# Nanobody swaps against a DUF433 domain-containing protein

Target, a DUF433 domain-containing protein from Solibacteraceae: MSAEKRARLNEIVSADPQLMHGTPCFRGTRVPVHLLLDDLKSGATINEFLAGCPSVPRSFVEAYLELAQDLVAECVVS

Starting nanobody, numbered sequentially along the chain: QVQLQESGGGLVQTGGSLRLSCKASGRTDTIATVAWSRQAPGKQREFVASIIISDGTTYYSGSVKGRFTVSRDNAKETVYLQMNDLKPEDSAVYYCAADLRPLYTDEIITWVYWGRGTQVTVSS

Here is the predicted structure of the unmutated complex.
């Protein structure tokens, strides 16, 4: 993963041992990032996720998904 | 996905009682702490009470201690807030909130899940 992509990730995700035992969370919140994907996999919308977890900024969710798309593209494009 | 749904709010006279319910649905096995918070118009949201789901340990803010009781019914996946001796200053929107860890503290935190709130109005 490039230094640029790592820096973008660090702006929106934290893994602090003092917070949720180091589970990656959206920065500034106690919300683990995997909850977004769990919700989407079960058929929930982004709006429904944000309504249940209102501490998470919408911009962080959008940035997380865009970064995931970029990383997948990096791995499959030669 | 976890959804929290509050109910039981309404209008009550000073000195009266209300019982709020917080029903959890979805992946409720992941919930370890449930809390009640409240927010009156023009005021900051404040901690009211909390309960640890696994062992029943409870916490209360000083302003409600002795008047409010938080309890759980794990079979119904519901947490209750019994509010007695209600005062006009207890008027607020009451929110149910939850965390994935057993949080043994009465301090305010940013909870993981939040309900939409239920209005409690205490009249003189």
């Amino acid at each position: 993963m490039s230094a640029e992509k790592r820096a973008r990730l660090n702006e929106i995700v934290s893994a602090d041992p003092q917070l949720m035992h180091g589970t990656p969370c959206f920065r500034g919140t106690r919300v683990p990032v995997h909850l977004l994907l769990d919700d989407l996999k079960s058929g929930a919308t982004i709006n429904e996720f944000l309504a249940g977890c209102p501490s998470v900024p919408r911009s962080f969710v959008e940035a997380y998904l865009e970064l995931a798309q970029d990383l997948v593209a990096e791995c499959v494009v030669s | 996905q976890v959804q929290l749904q509050e109910s039981g709010g309404g209008l009550v006279q000073t000195g009266g009682s209300l019982r709020l319910s917080c029903k959890a649905s979805g992946r409720t096995d992941t919930i370890a702490t449930v809390a009640w918070s409240r927010q009156a118009p023009g005021k900051q949201r404040e901690f009211v009470a909390s309960i640890i789901i696994s062992d029943g340990t409870t916490y209360y803010s000083g302003s409600v201690k002795g008047r409010f009781t938080v309890s759980r019914d794990n079979a119904k996946e519901t947490v209750y807030l019994q509010m007695n001796d209600l005062k006009p200053e207890d008027s607020a929107v009451y929110y149910c909130a939850a965390d994935l860890r057993p949080l043994y503290t009465d301090e305010i935190i940013t909870w993981v899940y939040w309900g939409r709130g239920t209005q409690v109005t205490v009249s003189s």

All structures and effects on binding here are computational predictions, with nothing measured in the laboratory.

## T30S

What does T30S do in the binder's CDR1?

Result: It is predicted to be neutral, and the starting design remains the baseline. Neither threonine nor serine makes lasting contact with the target, so the lost methyl group probably matters little.

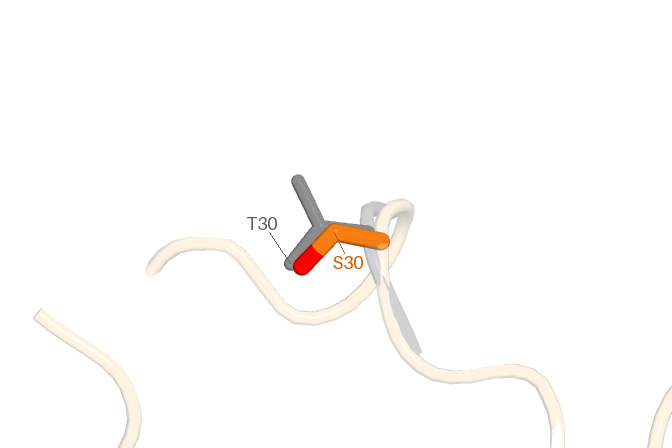
T30S, with no target residue near enough to draw; close-ups show old side chains in gray, new ones in orange and target residues in blue. Each close-up shows one of several predicted models, with close polar atoms joined by dashes; a bond that most other predictions lack is treated as absent in the text.

## I109D

How does I109D in CDR3 fare?

Result: It scores far below the baseline and is dropped. Binder I109 has no consistent target contact, yet with aspartate the complex cannot be modelled reliably. The contacts do not explain this.

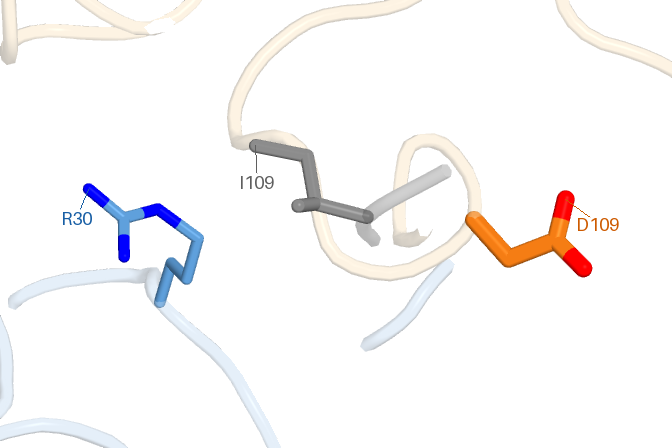
I109D near target R30, overlaid on the baseline pose.

## L100I, R101W and Y113N

What follows from combining L100I, R101W and Y113N in CDR3?

Result: The variant ranks far worse and is discarded. In the baseline, binder L100 lies against target M20 and P32, R101 against M20 and H21, and Y113 against L35 and C53. Reshaping all three leaves the binding mode uncertain, with no single swap identifiable as the cause.

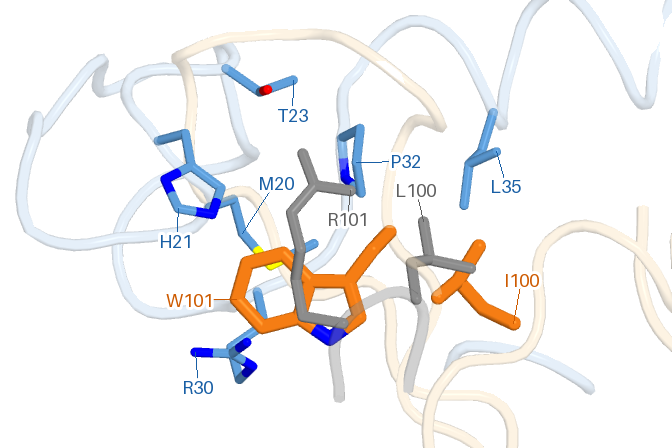
R101W and L100I on the baseline pose, near target M20, H21, P32 and L35.

## V112G

What happens when V112G removes a CDR3 side chain?

Result: The swap is expected to reduce affinity greatly and is not kept. Binder V112 rests against target R30, whereas the glycine variant has no dependable placement. Lost packing and a more flexible backbone could both contribute.

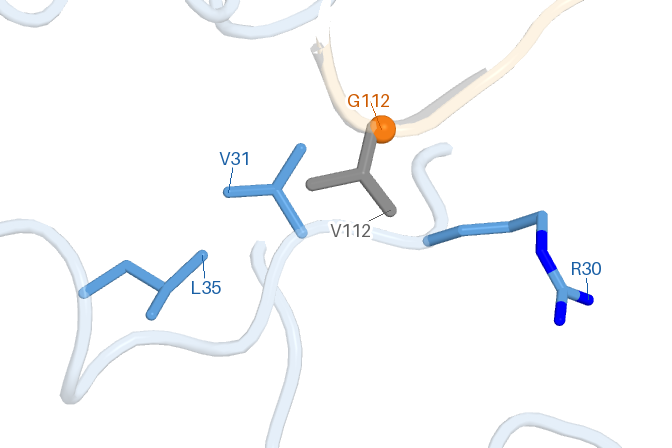
V112G on the baseline pose, near target R30, V31 and L35.

## T110I and V112T

How do T110I and V112T perform together?

Result: The pair is far inferior by the score, so the baseline stands. Binder T110 grazes target R30 and S55, and V112 leans on R30; after the swaps, no credible complex emerges. Threonine keeps valine's shape but adds a hydroxyl that may suit this spot poorly, though T110I could equally be responsible.

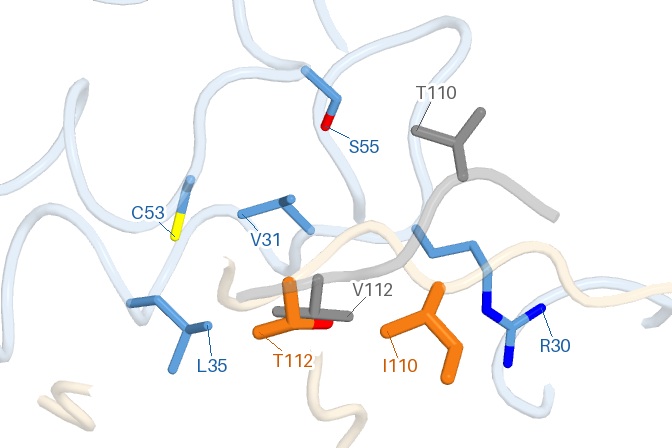
T110I and V112T on the baseline pose, near target R30, V31 and S55.

## A32K and R101I

What comes of A32K in CDR1 with R101I in CDR3?

Result: The variant scores above the baseline and replaces it. Binder position 32 makes no steady contact with either side chain. I101 keeps arginine's contact with target M20 but loses H21. Isoleucine plausibly suits the nonpolar methionine, and it removes a positive charge near target R30, but neither swap is isolated.

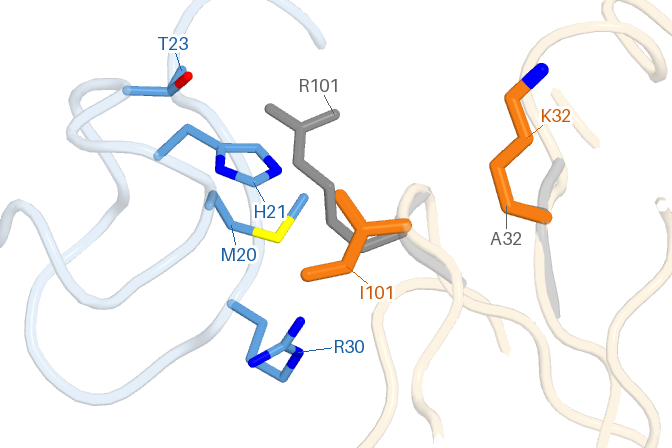
R101I and A32K, with target M20, H21, T23 and R30.

## I109D with K32 and I101

How does I109D fare on this baseline?

Result: It ranks worse and is set aside. Binder D109 brushes target S55, where isoleucine had no regular partner. Binder T110 trades packing against target R30 for a backbone hydrogen bond to it and contact with T29, while binder D99 gains packing against R30. These apparent gains do not account for the decline.

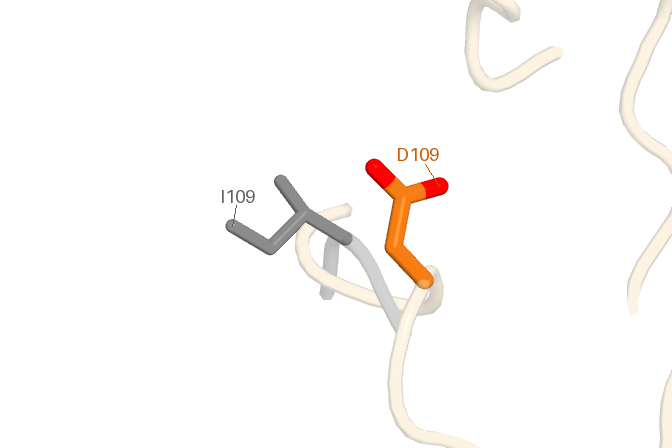
I109D, with the earlier binder overlaid on the new pose and no target residue close enough to draw.

## D99Y and T110S

What is the effect of D99Y with T110S?

Result: The combination is predicted to be strongly deleterious and is dropped. Binder D99 forms a salt bridge with target R30, and T110 sits against the same arginine. The variant's pose is unresolved. Tyrosine cannot supply the negative charge, a likely cause, though T110S may contribute.

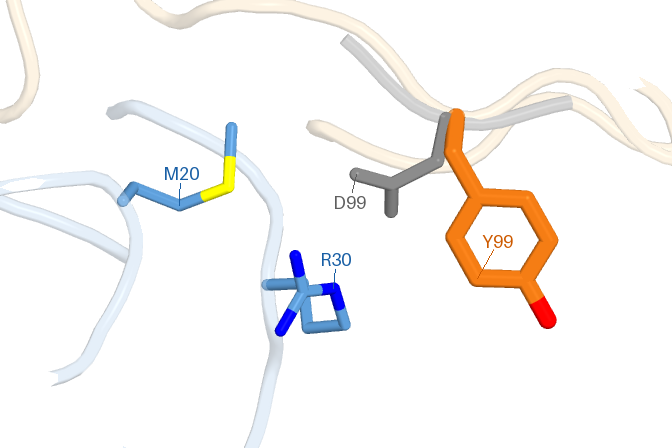
D99Y on the baseline pose, near target M20 and R30.

## L100F, I101S and V112I

Where do L100F, I101S and V112I leave the design?

Result: It scores far below the baseline, which is retained. Binder L100 meets target M20 and P32, I101 meets M20, and V112 meets R30. With two enlarged and one shrunk, no trustworthy arrangement is found. Crowding or lost nonpolar contact could explain this.

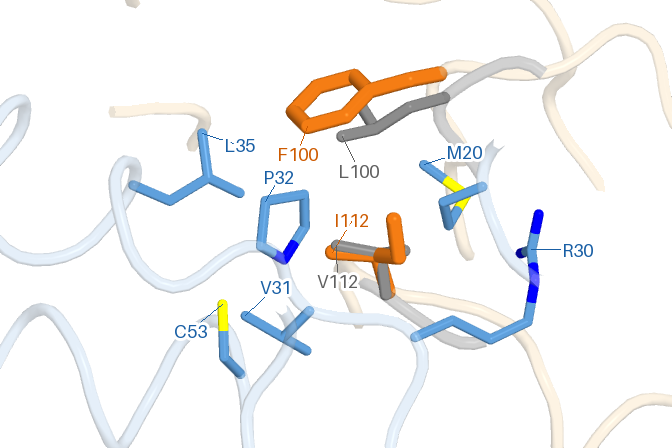
V112I and L100F, with target M20, R30, V31 and P32.

## L103W

How does L103W, a larger CDR3 side chain, compare?

Result: It ranks far worse, so leucine stays. Both side chains lie against target R30, so a lost partner is not the explanation. The bulky, rigid indole may fit beside the arginine less comfortably.

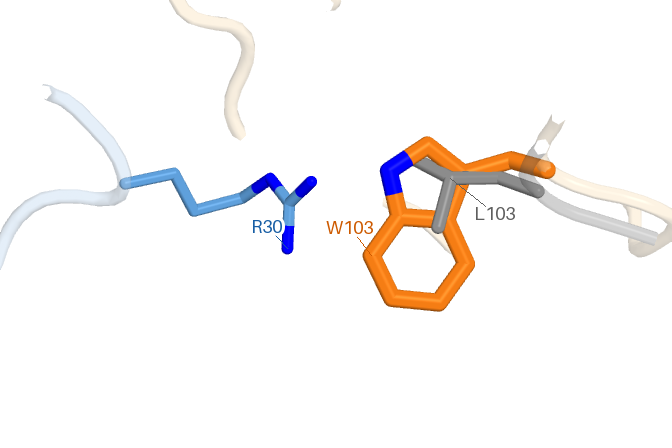
L103W beside target R30.

## D99N

What does D99N do alone?

Result: It is expected to reduce affinity sharply and is discarded. Binder D99 pairs with target R30, but with asparagine the nanobody cannot be placed with confidence. Because the swap nearly preserves shape while removing charge, it suggests that the salt bridge anchors the interface.

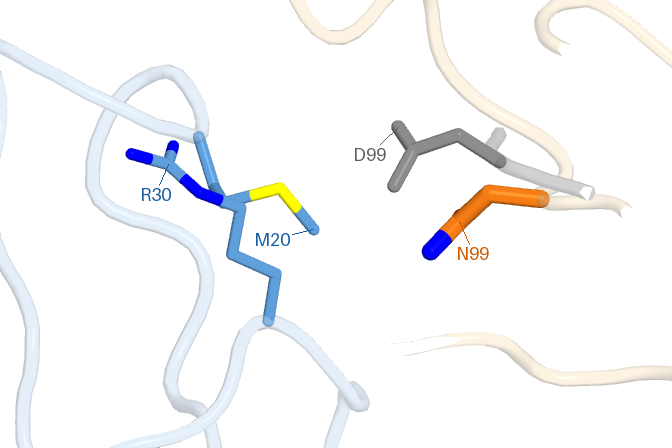
D99N near target M20 and R30.

## R27K, I53L and I101E

How do R27K in CDR1, I53L in CDR2 and I101E in CDR3 fare together?

Result: The variant is superior by the score and becomes the baseline. Binder E101 keeps the contact with target M20 and adds a hydrogen bond to H21. Binder K27 loses arginine's faint contact with target D38, and position 53 has no steady partner before or after. Packing against target R30 is gained by binder D99 and lost by T110. The new hydrogen bond is a plausible benefit, but the swaps are not separated.

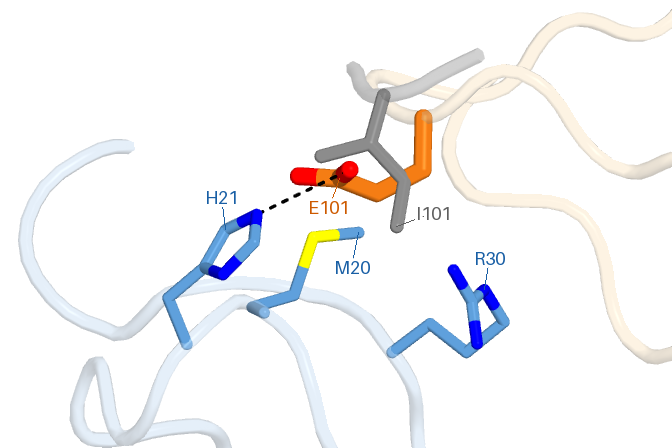
I101E with target M20, H21 and R30.

## E101Q, I109L and V112D

What do E101Q, I109L and V112D produce?

Result: This variant is predicted to be highly deleterious and is not kept. In the baseline, binder E101 engages target M20 and H21, I109 skims R30, and V112 presses against R30. Afterwards the docking is uncertain. Aspartate might seem a natural partner for the arginine, but putting charge at a nonpolar packing position may be costly; the other swaps cloud that inference.

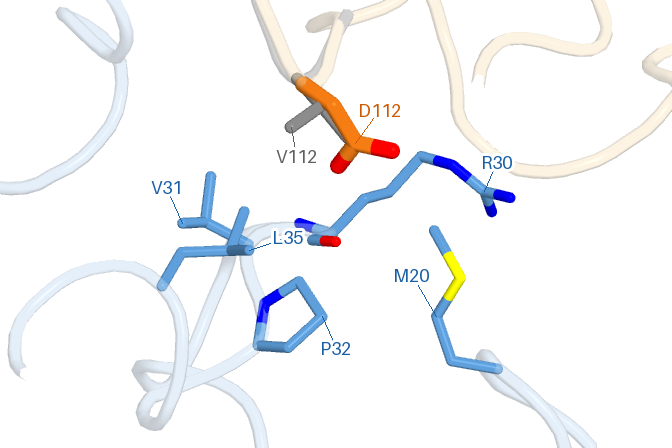
V112D on the baseline pose, near target R30, V31 and L35.

## D99Q, E101Y and T110L

How does the set D99Q, E101Y and T110L compare?

Result: It scores far below the unchanged baseline, with no reliable complex. The swaps replace the binder side chains that pair with target R30, engage M20 and H21, and touch S55, respectively. Losing the charge at 99 may suffice, judging from D99N.

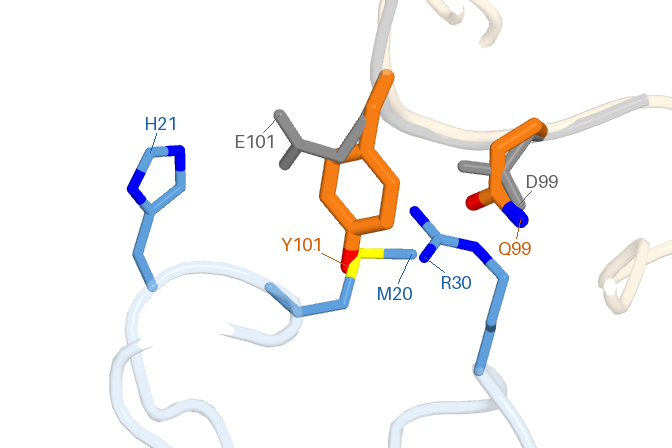
E101Y and D99Q on the baseline pose, near target M20, H21 and R30.

## I109D with K27, L53 and E101

What does I109D do in this setting?

Result: It is expected to enhance affinity and joins the baseline. Binder position 109 exchanges a light touch on target R30 for one on S55. Binder T110 gains contact with target T29 and a backbone hydrogen bond to R30, while V112 adds target V31. The benefit seems to come through these neighbours. However, T110 gains the same contacts when I109D ranks worse, so the effect depends on the surrounding sequence in ways the contacts only partly explain.

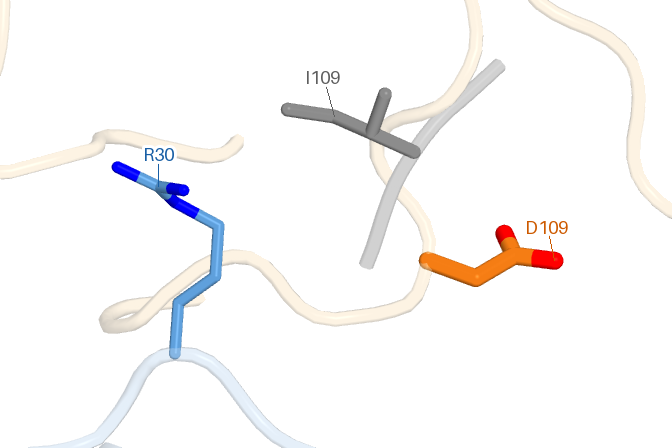
I109D near target R30.

## L103F

What is the effect of L103F?

Result: The variant is inferior by the score, and leucine is retained. Binder F103 still rests on target R30, and binder W111 gains a hydrogen bond involving backbone with target S55. Those contacts do not explain the drop, but together with L103W it suggests that aromatic bulk fits poorly here.

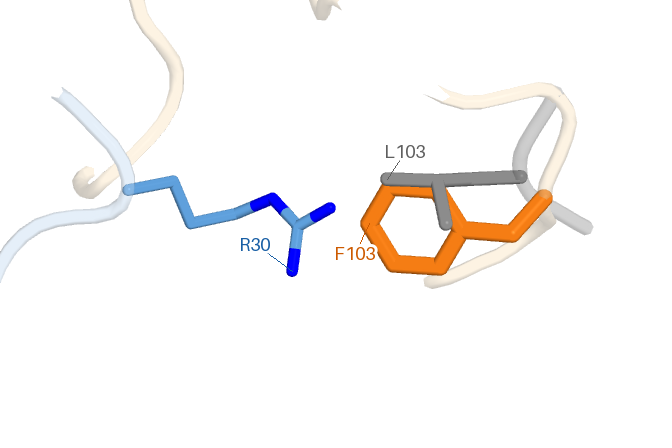
L103F beside target R30.

## T110Q, W111F and V112D

What follows from the adjacent swaps T110Q, W111F and V112D?

Result: The variant ranks far worse and is dropped. Binder T110 touches target T29 and bonds to the R30 backbone, W111 lightly meets R30, V31 and S55, and V112 covers R30 and V31. Changing all three leaves no convincing pose, perhaps by unsettling this strand-like pairing.

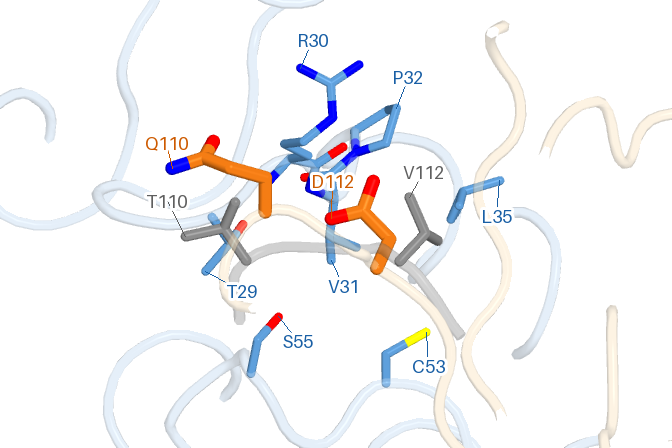
T110Q and V112D on the baseline pose, near target T29, R30, V31 and S55.

## L100T, E101I and Y113F

How do L100T, E101I and Y113F fare?

Result: They are predicted to be strongly deleterious together, and the baseline holds. Binder L100 contacts target M20 and P32, E101 contacts M20 and H21, and Y113 contacts C53; the variant's placement is unclear. Isoleucine at 101 served in an earlier baseline, so suspicion leans toward the smaller, polar T100 or the hydroxyl lost at 113.

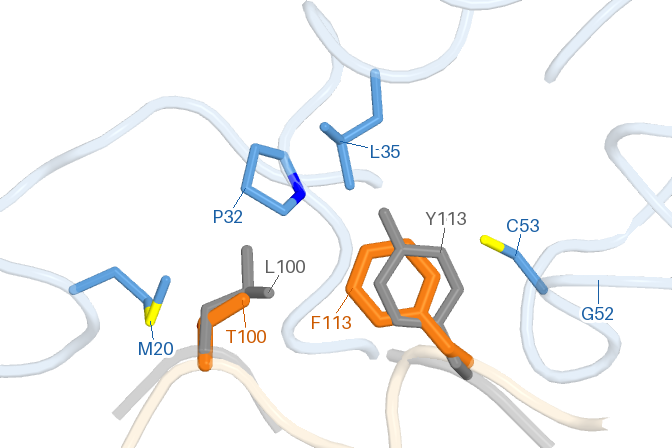
Y113F and L100T, with target M20, P32, L35, G52 and C53.

## The resulting design

The best design carries R27K, A32K, I53L, R101E and I109D. It scores far above the start, and its interface is predicted with confidence.

Final sequence: QVQLQESGGGLVQTGGSLRLSCKASGKTDTIKTVAWSRQAPGKQREFVASIILSDGTTYYSGSVKGRFTVSRDNAKETVYLQMNDLKPEDSAVYYCAADLEPLYTDEIDTWVYWGRGTQVTVSS

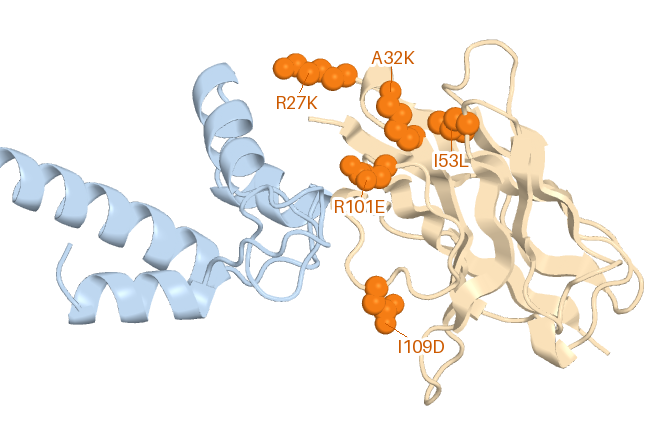
The final complex, with the target pale blue, the binder pale orange and side chains that differ from the start as orange spheres.

## What this target wants from a binder

The predictions favor a CDR3 built around target R30. Binder D99 supplies a negative charge, L103 and V112 provide aliphatic packing, and T110 makes a backbone hydrogen bond. T110 also reaches target T29, and V112 reaches V31.

Nearby, the favored design has leucine at binder 100 against target M20 and P32, and glutamate at 101 against M20 with a hydrogen bond to H21. Binder Y113 covers target C53, while framework W114 lies against P54 and forms a backbone hydrogen bond with G52. Aspartate at binder 109 is favored only on the baseline carrying K27, L53 and E101.

The predictions argue against neutralizing binder 99, placing phenylalanine or tryptophan at 103, or reducing 112 to glycine. Every other replacement at 100, 110, 111, 112 or 113 also scores poorly, but only in combinations, so the individual preferences there are less certain.